# Reading a nanobody interface on an Actinomycetota endonuclease

An arginine projects from a strand of this Actinomycetota endonuclease, offering a binder both a charged tip and a long stalk to rest against. It is a useful landmark for comparing the nanobody (VHH) variants below. All structures and outcomes here come from computer prediction, with nothing measured at the bench.

Target sequence: MRKSIDERSHEAISANLKHRDIEVLEKNWAHGSDGIDFIVMDDEELIFVDTATKCGGFDVPREEPDQERFERIAAAYLAESEVEGLASIRYDIVSLLVTGSEKALLRHHKNVLNDGR

Starting nanobody: DVQLVESGGGLVQPGGSLRLSCAASGFTFSNYGMGWFRQAPGKEREFIGAIGWDERETWYAVSEKGRFTISRDNSKNTLYLQMNSLRPEDTAVYYCAASTRQILSIEPGEYDYWGQGTLVTVSS

Modelled complex:
Amino acid sequence: MRKSIDERSHEAISANLKHRDIEVLEKNWAHGSDGIDFIVMDDEELIFVDTATKCGGFDVPREEPDQERFERIAAAYLAESEVEGLASIRYDIVSLLVTGSEKALLRHHKNVLNDGR
Amino acid sequence: DVQLVESGGGLVQPGGSLRLSCAASGFTFSNYGMGWFRQAPGKEREFIGAIGWDERETWYAVSEKGRFTISRDNSKNTLYLQMNSLRPEDTAVYYCAASTRQILSIEPGEYDYWGQGTLVTVSS
Repeated sequence: MRKSIDERSHEAISANLKHRDIEVLEKNWAHGSDGIDFIVMDDEELIFVDTATKCGGFDVPREEPDQERFERIAAAYLAESEVEGLASIRYDIVSLLVTGSEKALLRHHKNVLNDGR
Repeated sequence: DVQLVESGGGLVQPGGSLRLSCAASGFTFSNYGMGWFRQAPGKEREFIGAIGWDERETWYAVSEKGRFTISRDNSKNTLYLQMNSLRPEDTAVYYCAASTRQILSIEPGEYDYWGQGTLVTVSS
């Protein structure tokens, strides 16, 4: 069966992160009914990443961050992992905007849950 | 007397890395979004990426495939471009630019100030 646009976008985002020396620890990690698209490490920062993809236009996909969901996911992962020496834990959104004409833009919005505090 | 001055360009072998800097003066750097563009001989100016005033939002042309990372240090009024895995087709004059928009643009006309550029040559 053909891969969905979301699956292809995840592959492109994963490759982009790896090329920037960001270590991908988990893909499509789940705990109970909660899930997160990527869990990554950049130096001493543990980063929980959700993704979005939009075809056409330049409008950034709407962001609806959920603090309680993030906190549940982060707590569950830390309980299961042996990650040490963390400087921070944060939530990012990575969007892929397909602009047509064989071009796309990658938007990386860092630390989304701290924007509204 | 707004000035943007790029530096760090030069000759590098394929597969090498360079870090470009853009020193800003004459305006409040932390109020501006910043972008990197490049122009190869005979080509139009090409968007590379952009970063919001507080480092929290970055944009990249996907054609770079993650080889380039944009950052800024507002305490030093400096914008950076880390370029890895360089290829001969990356040879170009690299420009930094500044904009007052919160959401950054890929269009050069949306940028208010420009540097004079720094030449990067990738050749064996």

Numbering is sequential along each chain and follows no antibody scheme. In the starting model, binder residues 56, 58, 60 and 62, in CDR2 and the adjoining framework, make backbone hydrogen bonds with target Lys110, His108, Leu106 and Ala104, much like neighbouring strands in a sheet. The landmark, target Arg107, meets binder Glu57 and Trp59. Every mutation is in the binder, and each mutant is built on and compared with the current lead, initially the starting nanobody.

## 1. Arg56Pro, Thr58Ala, Trp59Tyr

Arg56 hydrogen-bonds to the backbone of target Lys110 and Asn111 and forms a salt bridge with Asp115. Thr58 pairs with the backbone of target His108, while Trp59 covers target Val60, Leu97, Leu105 and Arg107.

Introduced together, these mutations give a predicted affinity that is severely compromised. No reliable bound arrangement emerges. Proline lacks an amide hydrogen and could upset the backbone pairing, but the three effects cannot be separated.

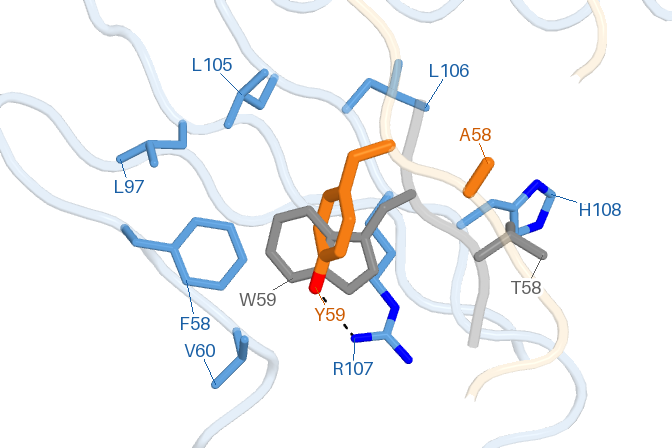
Trp59Tyr and Thr58Ala near target Leu105, Arg107 and His108, with old side chains gray, new ones orange and target residues blue. In every panel, a dashed line is a polar contact in that particular model; a bond that most other predictions lack is treated as absent in the text.

## 2. Glu57Ile, Thr58Glu, Gly109Glu

Glu57 forms a salt bridge with target Arg107, and Thr58 has its backbone bond to target His108. Gly109, in CDR3, has no consistent contact.

Predicted binding verdict for the trio: improved, and this becomes the current lead. Glu58 keeps the backbone bond and adds salt bridges to target Arg20 and Lys110. Ile57 rests against target Arg107 and His109, binder Tyr60 gains packing with target Leu106, and Glu109 still finds no steady partner. The new salt bridges are a plausible cause, though this mutant alone cannot establish that.

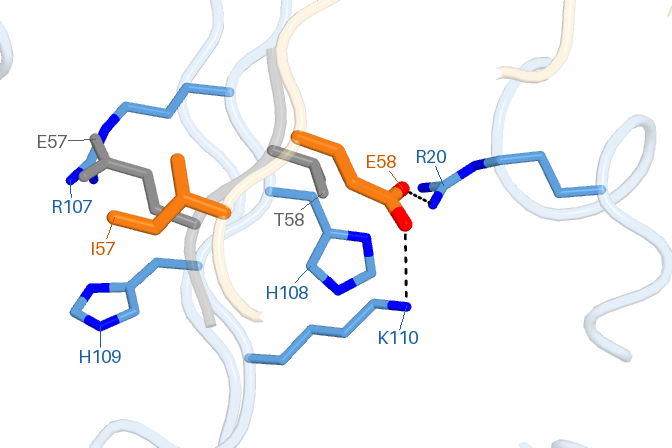
Thr58Glu and Glu57Ile with target Arg20, Arg107, His108, His109 and Lys110.

## 3. Glu55Tyr, Trp59Ser, Ile106Trp

Glu55 only grazes target Lys110, and Trp59 covers the hydrophobic patch beside target Arg107. Ile106, in CDR3, sits against target Phe58 and Leu105.

With all three mutations, the complex is expected to be far less stable, and the binder cannot be placed with confidence. Serine may leave the patch bare, or tryptophan may crowd the CDR3 contact, but neither is tested alone.

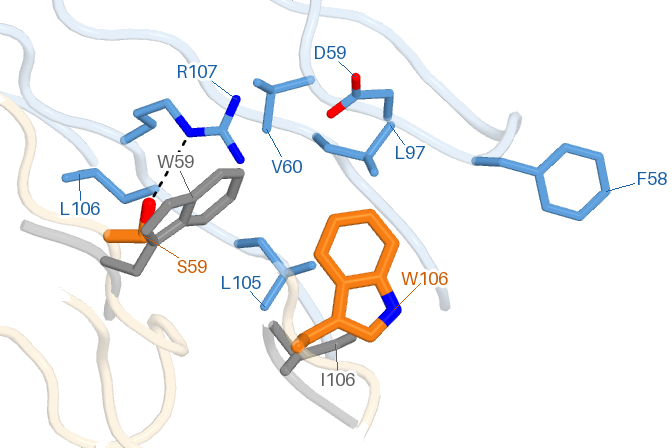
Trp59Ser and Ile106Trp with target Phe58, Val60, Leu97, Leu105 and Arg107.

## 4. Glu58Arg

Glu58 bridges target Arg20, on a helix, and Lys110, on the paired strand. Arginine in its place gives a modelled affinity that is sharply reduced. No dependable complex is left to inspect, but a positive charge between two positive target residues probably turns attraction into repulsion.

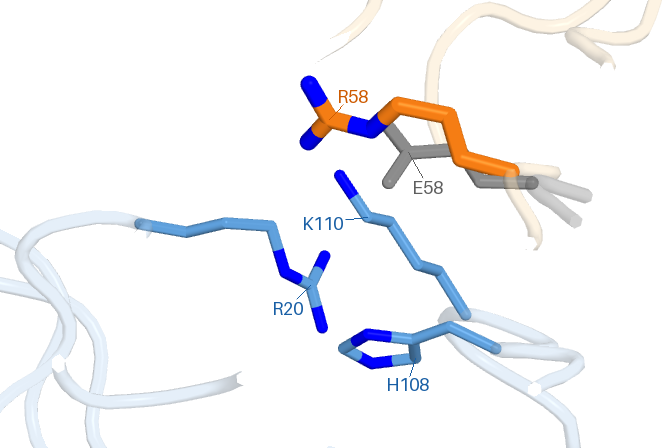
Glu58Arg laid onto the current lead's pose, beside target Arg20, His108 and Lys110.

## 5. Trp59Pro

Trp59 touches target Val60, Leu97, Leu105 and Arg107. Computed binding verdict for proline here: much worse, with no convincing docked structure. Both flanking binder residues hydrogen-bond to the target strand, so proline's constrained backbone may distort the pairing.

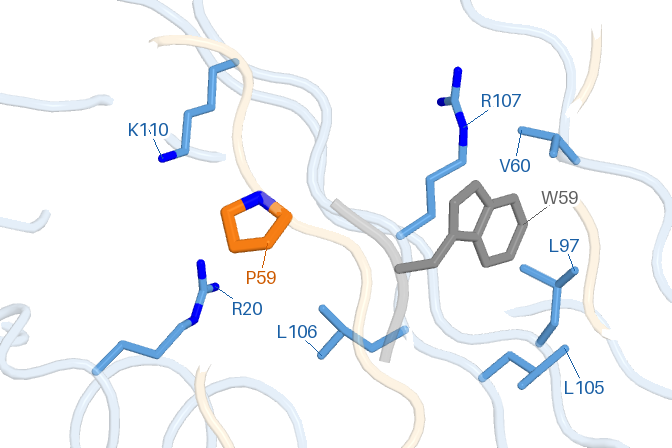
Trp59Pro overlaid on the current lead's pose, near target Val60, Leu97, Leu105 and Arg107.

## 6. Trp59Ile

The same tryptophan, spanning the hydrophobic patch and target Arg107, now becomes isoleucine. The complex is predicted to be about as stable as before, and the current lead keeps Trp59.

Ile59 retains only the contact with target Arg107, and binder Tyr60 loses its packing against target Leu106. The large ring appears dispensable when its replacement suits a strand and can still lean on the arginine.

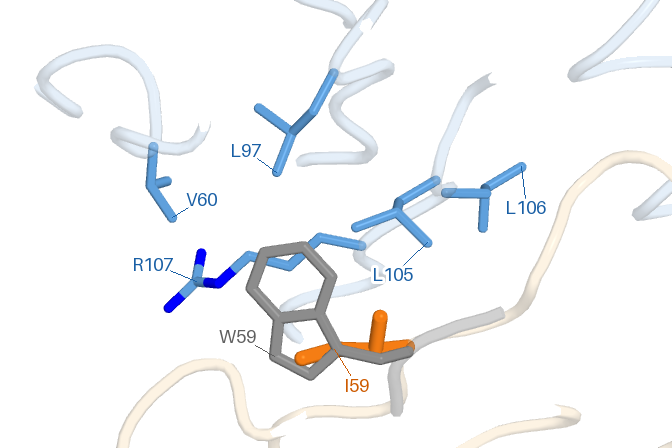
Trp59Ile with target Val60, Leu97, Leu105, Leu106 and Arg107.

## 7. Ile106Leu

Ile106 lies against target Phe58 and Leu105. Swapping in leucine gives a predicted affinity that is essentially conserved. The new side chain reaches the same partners, suggesting that the position of its branch matters little. The current lead is unchanged.

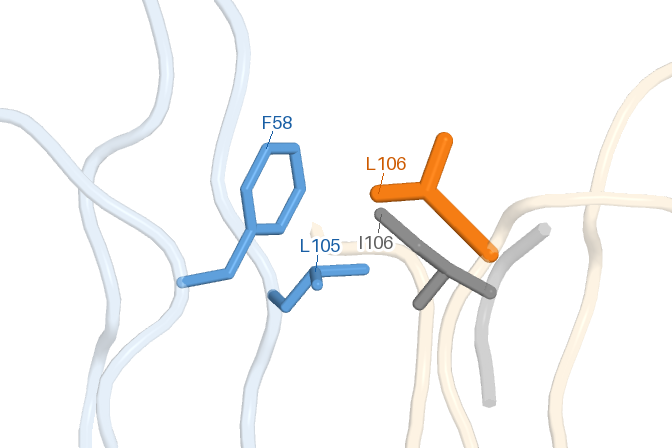
Ile106Leu beside target Phe58 and Leu105.

## 8. Arg56Gly, Glu58Asp, Ile106Tyr

In the current lead, Arg56 pairs with the backbone of target Lys110, Glu58 bridges target Arg20 and Lys110, and Ile106 meets target Phe58 and Leu105.

Modelled binding verdict for the set: greatly worsened, with the binder's position left uncertain. Glycine could loosen the strand, aspartate could fall short of its partners, and tyrosine could be too bulky. Any of these might account for the loss.

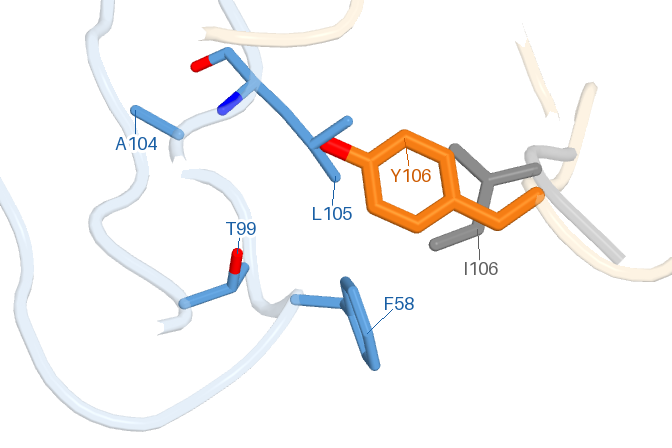
Ile106Tyr superimposed on the current lead's pose, near target Phe58, Thr99, Ala104 and Leu105.

## 9. Glu58Tyr

This mutation removes the carboxylate that pairs with target Arg20 and Lys110. Assuming the binder acquires it, the complex is predicted to be much less stable, and no trustworthy binding geometry results. An aromatic ring can interact favorably with cations, but here it apparently cannot stand in for the salt bridges.

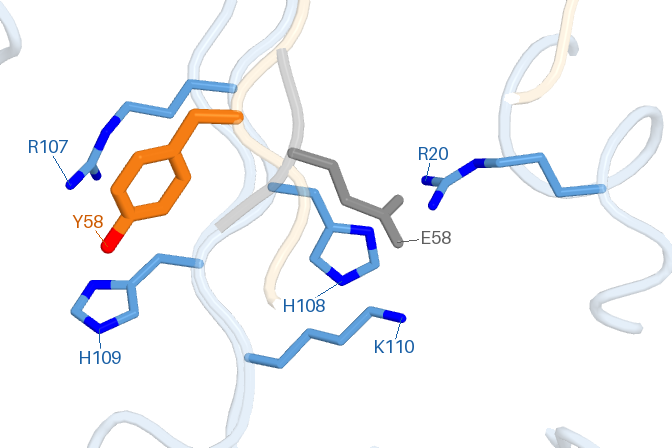
Glu58Tyr laid onto the current lead's pose, with target Arg20 and Arg107 through Lys110.

## 10. Glu58Asn

Glu58, the partner of target Arg20 and Lys110, becomes a shorter, neutral amide. This gives a computed affinity that is badly compromised, without a well-defined complex. Polarity alone seems insufficient, as asparagine offers hydrogen bonds but has neither the charge nor the reach of glutamate.

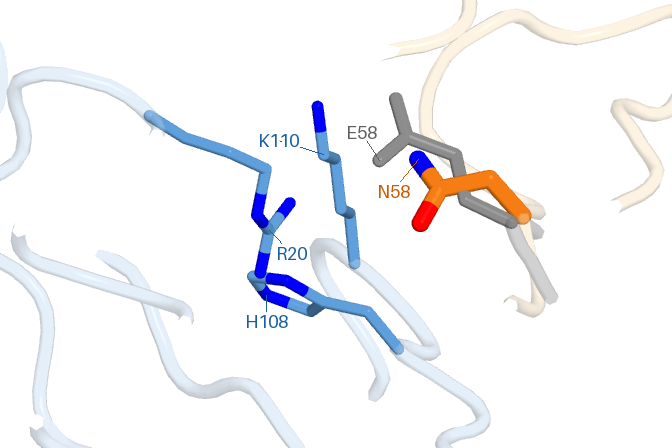
Glu58Asn overlaid on the current lead's pose, beside target Arg20, His108 and Lys110.

## 11. Ile57Glu

Ile57 rests on target Arg107 and His109, and this mutation restores the starting residue. Predicted binding verdict: improved, making this mutant the current lead.

Glu57 gives up the histidine contact but both lies along target Arg107 and forms a salt bridge with it. Matching the charge seems worth more than the extra packing. This also suggests that mutant 2 gained despite its isoleucine. Thr58Glu and Gly109Glu carry forward.

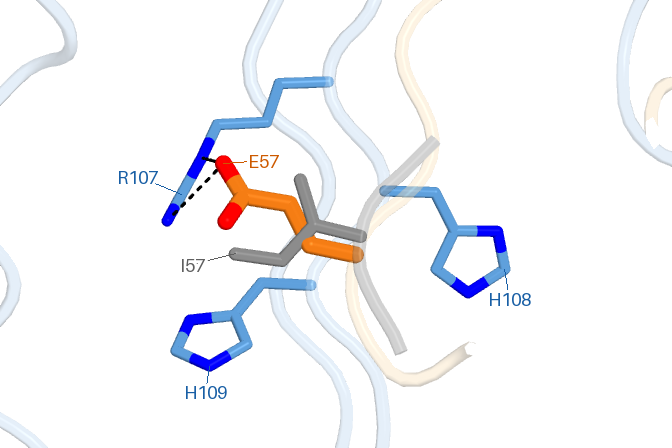
Ile57Glu with target Arg107, His108 and His109.

## 12. Glu58Ala

Alanine trims away the side chain that reaches target Arg20 and Lys110. With this mutation, the complex is expected to be far less stable, and the prediction settles on no credible placement.

Alanine is too small to make crowding likely, which points to the lost salt bridges. Charge may not be everything, however: the starting design docks with neutral Thr58, perhaps helped by threonine's preference for strands.

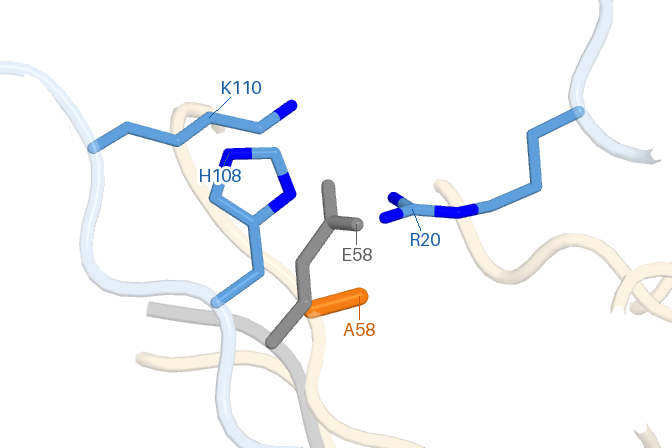
Glu58Ala superimposed on the current lead's pose, near target Arg20, His108 and Lys110.

## 13. Trp59Leu

Trp59 still covers target Val60, Leu97, Leu105 and Arg107. Leucine here gives a modelled affinity that is roughly conserved, so the current lead stands.

Leu59 touches only target Arg107, and binder Phe47 loses contact with target Leu105. Elsewhere, binder Arg56 gains packing and a salt bridge with target Asp115, while binder Glu64 comes close to the like-charged target Glu102. These gains and losses may cancel.

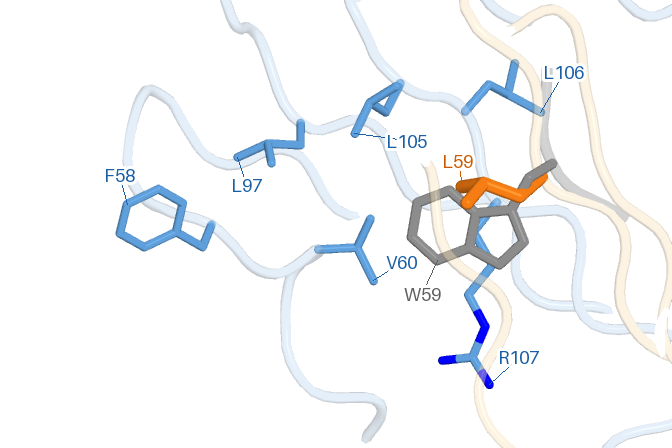
Trp59Leu with target Val60, Leu97, Leu105 and Arg107.

## 14. Arg56Asn, Glu57Ile, Trp59Tyr

Arg56 makes its backbone bond to target Lys110, Glu57 pairs with target Arg107, and Trp59 spans that arginine and the hydrophobic patch. Computed binding verdict for the combination: steady, and none of it is carried forward.

Asn56 preserves the backbone bond, and Ile57 contacts target Arg107 and His109. Tyr59 lies against target Leu105 and Arg107 and hydrogen-bonds to the latter. Since mutant 11 favors glutamate over isoleucine at 57, the other mutations may be compensating.

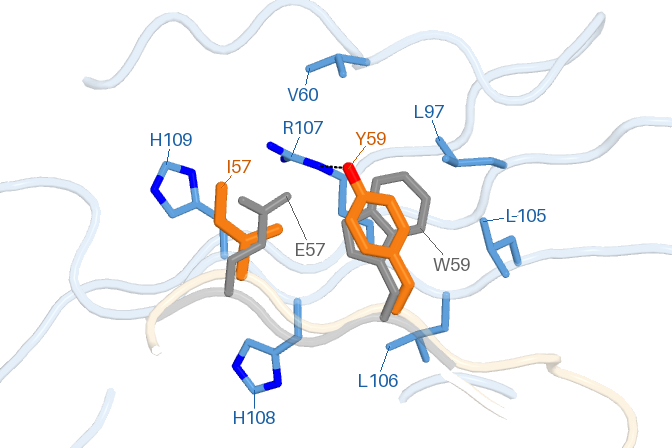
Trp59Tyr and Glu57Ile near target Leu105, Arg107 and His109.

## 15. Ile106Pro

Ile106 provides the CDR3 contact with target Phe58 and Leu105. Assuming the binder acquires proline there, the complex is predicted to be more stable, and this mutant becomes the current lead.

Pro106 touches the same residues, so the contacts do not explain the gain. One possibility is that it stiffens the loop in a shape suited to the target.

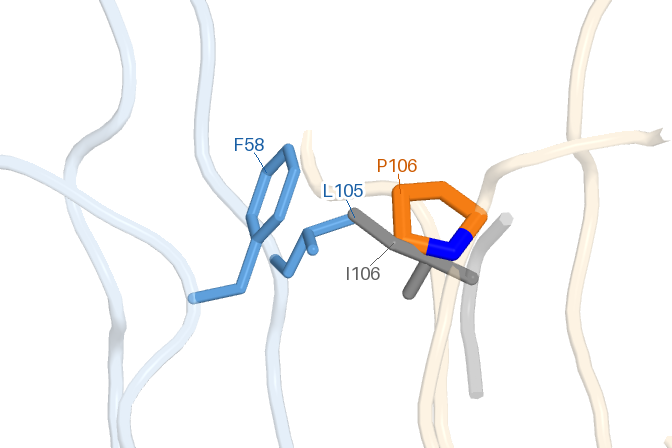
Ile106Pro beside target Phe58 and Leu105.

## 16. Trp59Pro

Proline again replaces the tryptophan that covers target Val60, Leu97, Leu105 and Arg107, now with binder Glu57 and Pro106 in place. It gives a predicted affinity that is severely compromised, with no reliable docking, and Trp59 stays. Because isoleucine and leucine are tolerated here, backbone disruption is a likelier cause than loss of the aromatic ring.

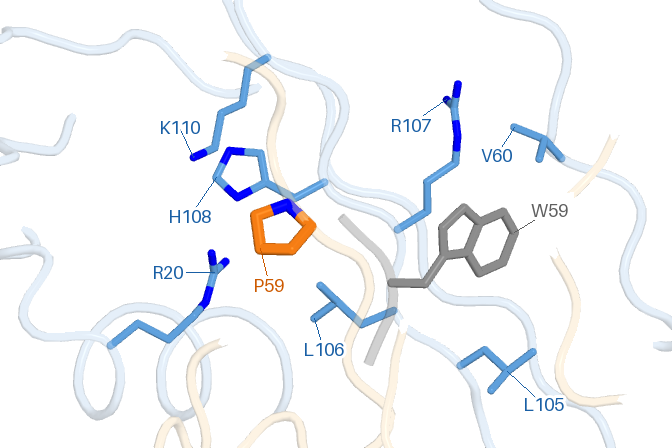
Trp59Pro laid onto the current lead's pose, near target Val60, Leu105, Leu106 and Arg107.

## The final design and what the target wants

The best design overall is mutant 15, which differs from the start by Thr58Glu, Ile106Pro and Gly109Glu. Its predicted binding is far better than that of the starting nanobody, and its interface is modelled with moderate confidence.

Final nanobody: DVQLVESGGGLVQPGGSLRLSCAASGFTFSNYGMGWFRQAPGKEREFIGAIGWDEREEWYAVSEKGRFTISRDNSKNTLYLQMNSLRPEDTAVYYCAASTRQILSPEPEEYDYWGQGTLVTVSS

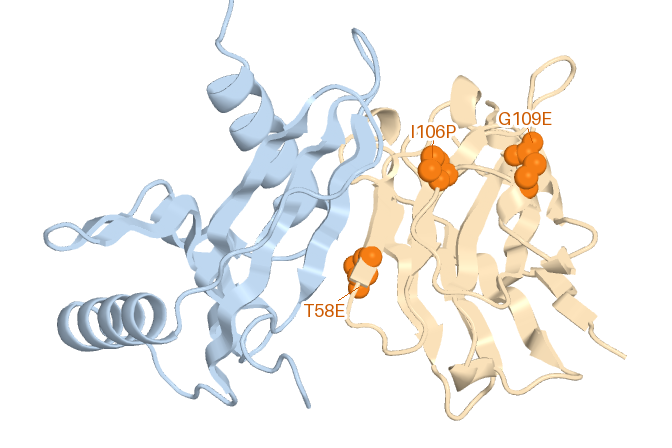
The whole final complex, with the target pale blue, the binder pale orange and side chains that differ from the start shown as orange spheres.

The predictions favor a binder that pairs its backbone at 56, 58, 60 and 62 with the target strand and meets the nearby positive charges with acids. Glutamate at binder 58, between target Arg20 and Lys110, is the clearest preference. Glutamate at 57, facing target Arg107, is preferred to isoleucine.

Binder 59 is more forgiving. Tryptophan, isoleucine and leucine perform similarly, tyrosine is tolerated in one combination, and all lean on target Arg107. At binder 106, a compact nonpolar side chain suits target Phe58 and Leu105, with proline the best of those tried. Framework residues Phe47, Tyr60, Val62, Lys65 and Thr69 complete the modelled interface, though their preferences are untested, as is any separate contribution from binder Glu109.

The predictions argue against arginine, tyrosine, asparagine or alanine at binder 58, and against proline at 59, within the paired strand. Proline or glycine at 56, aspartate at 58, serine at 59 and aromatics at 55 or 106 also deserve caution, although they appear only in combinations where the loss cannot be assigned to one mutation.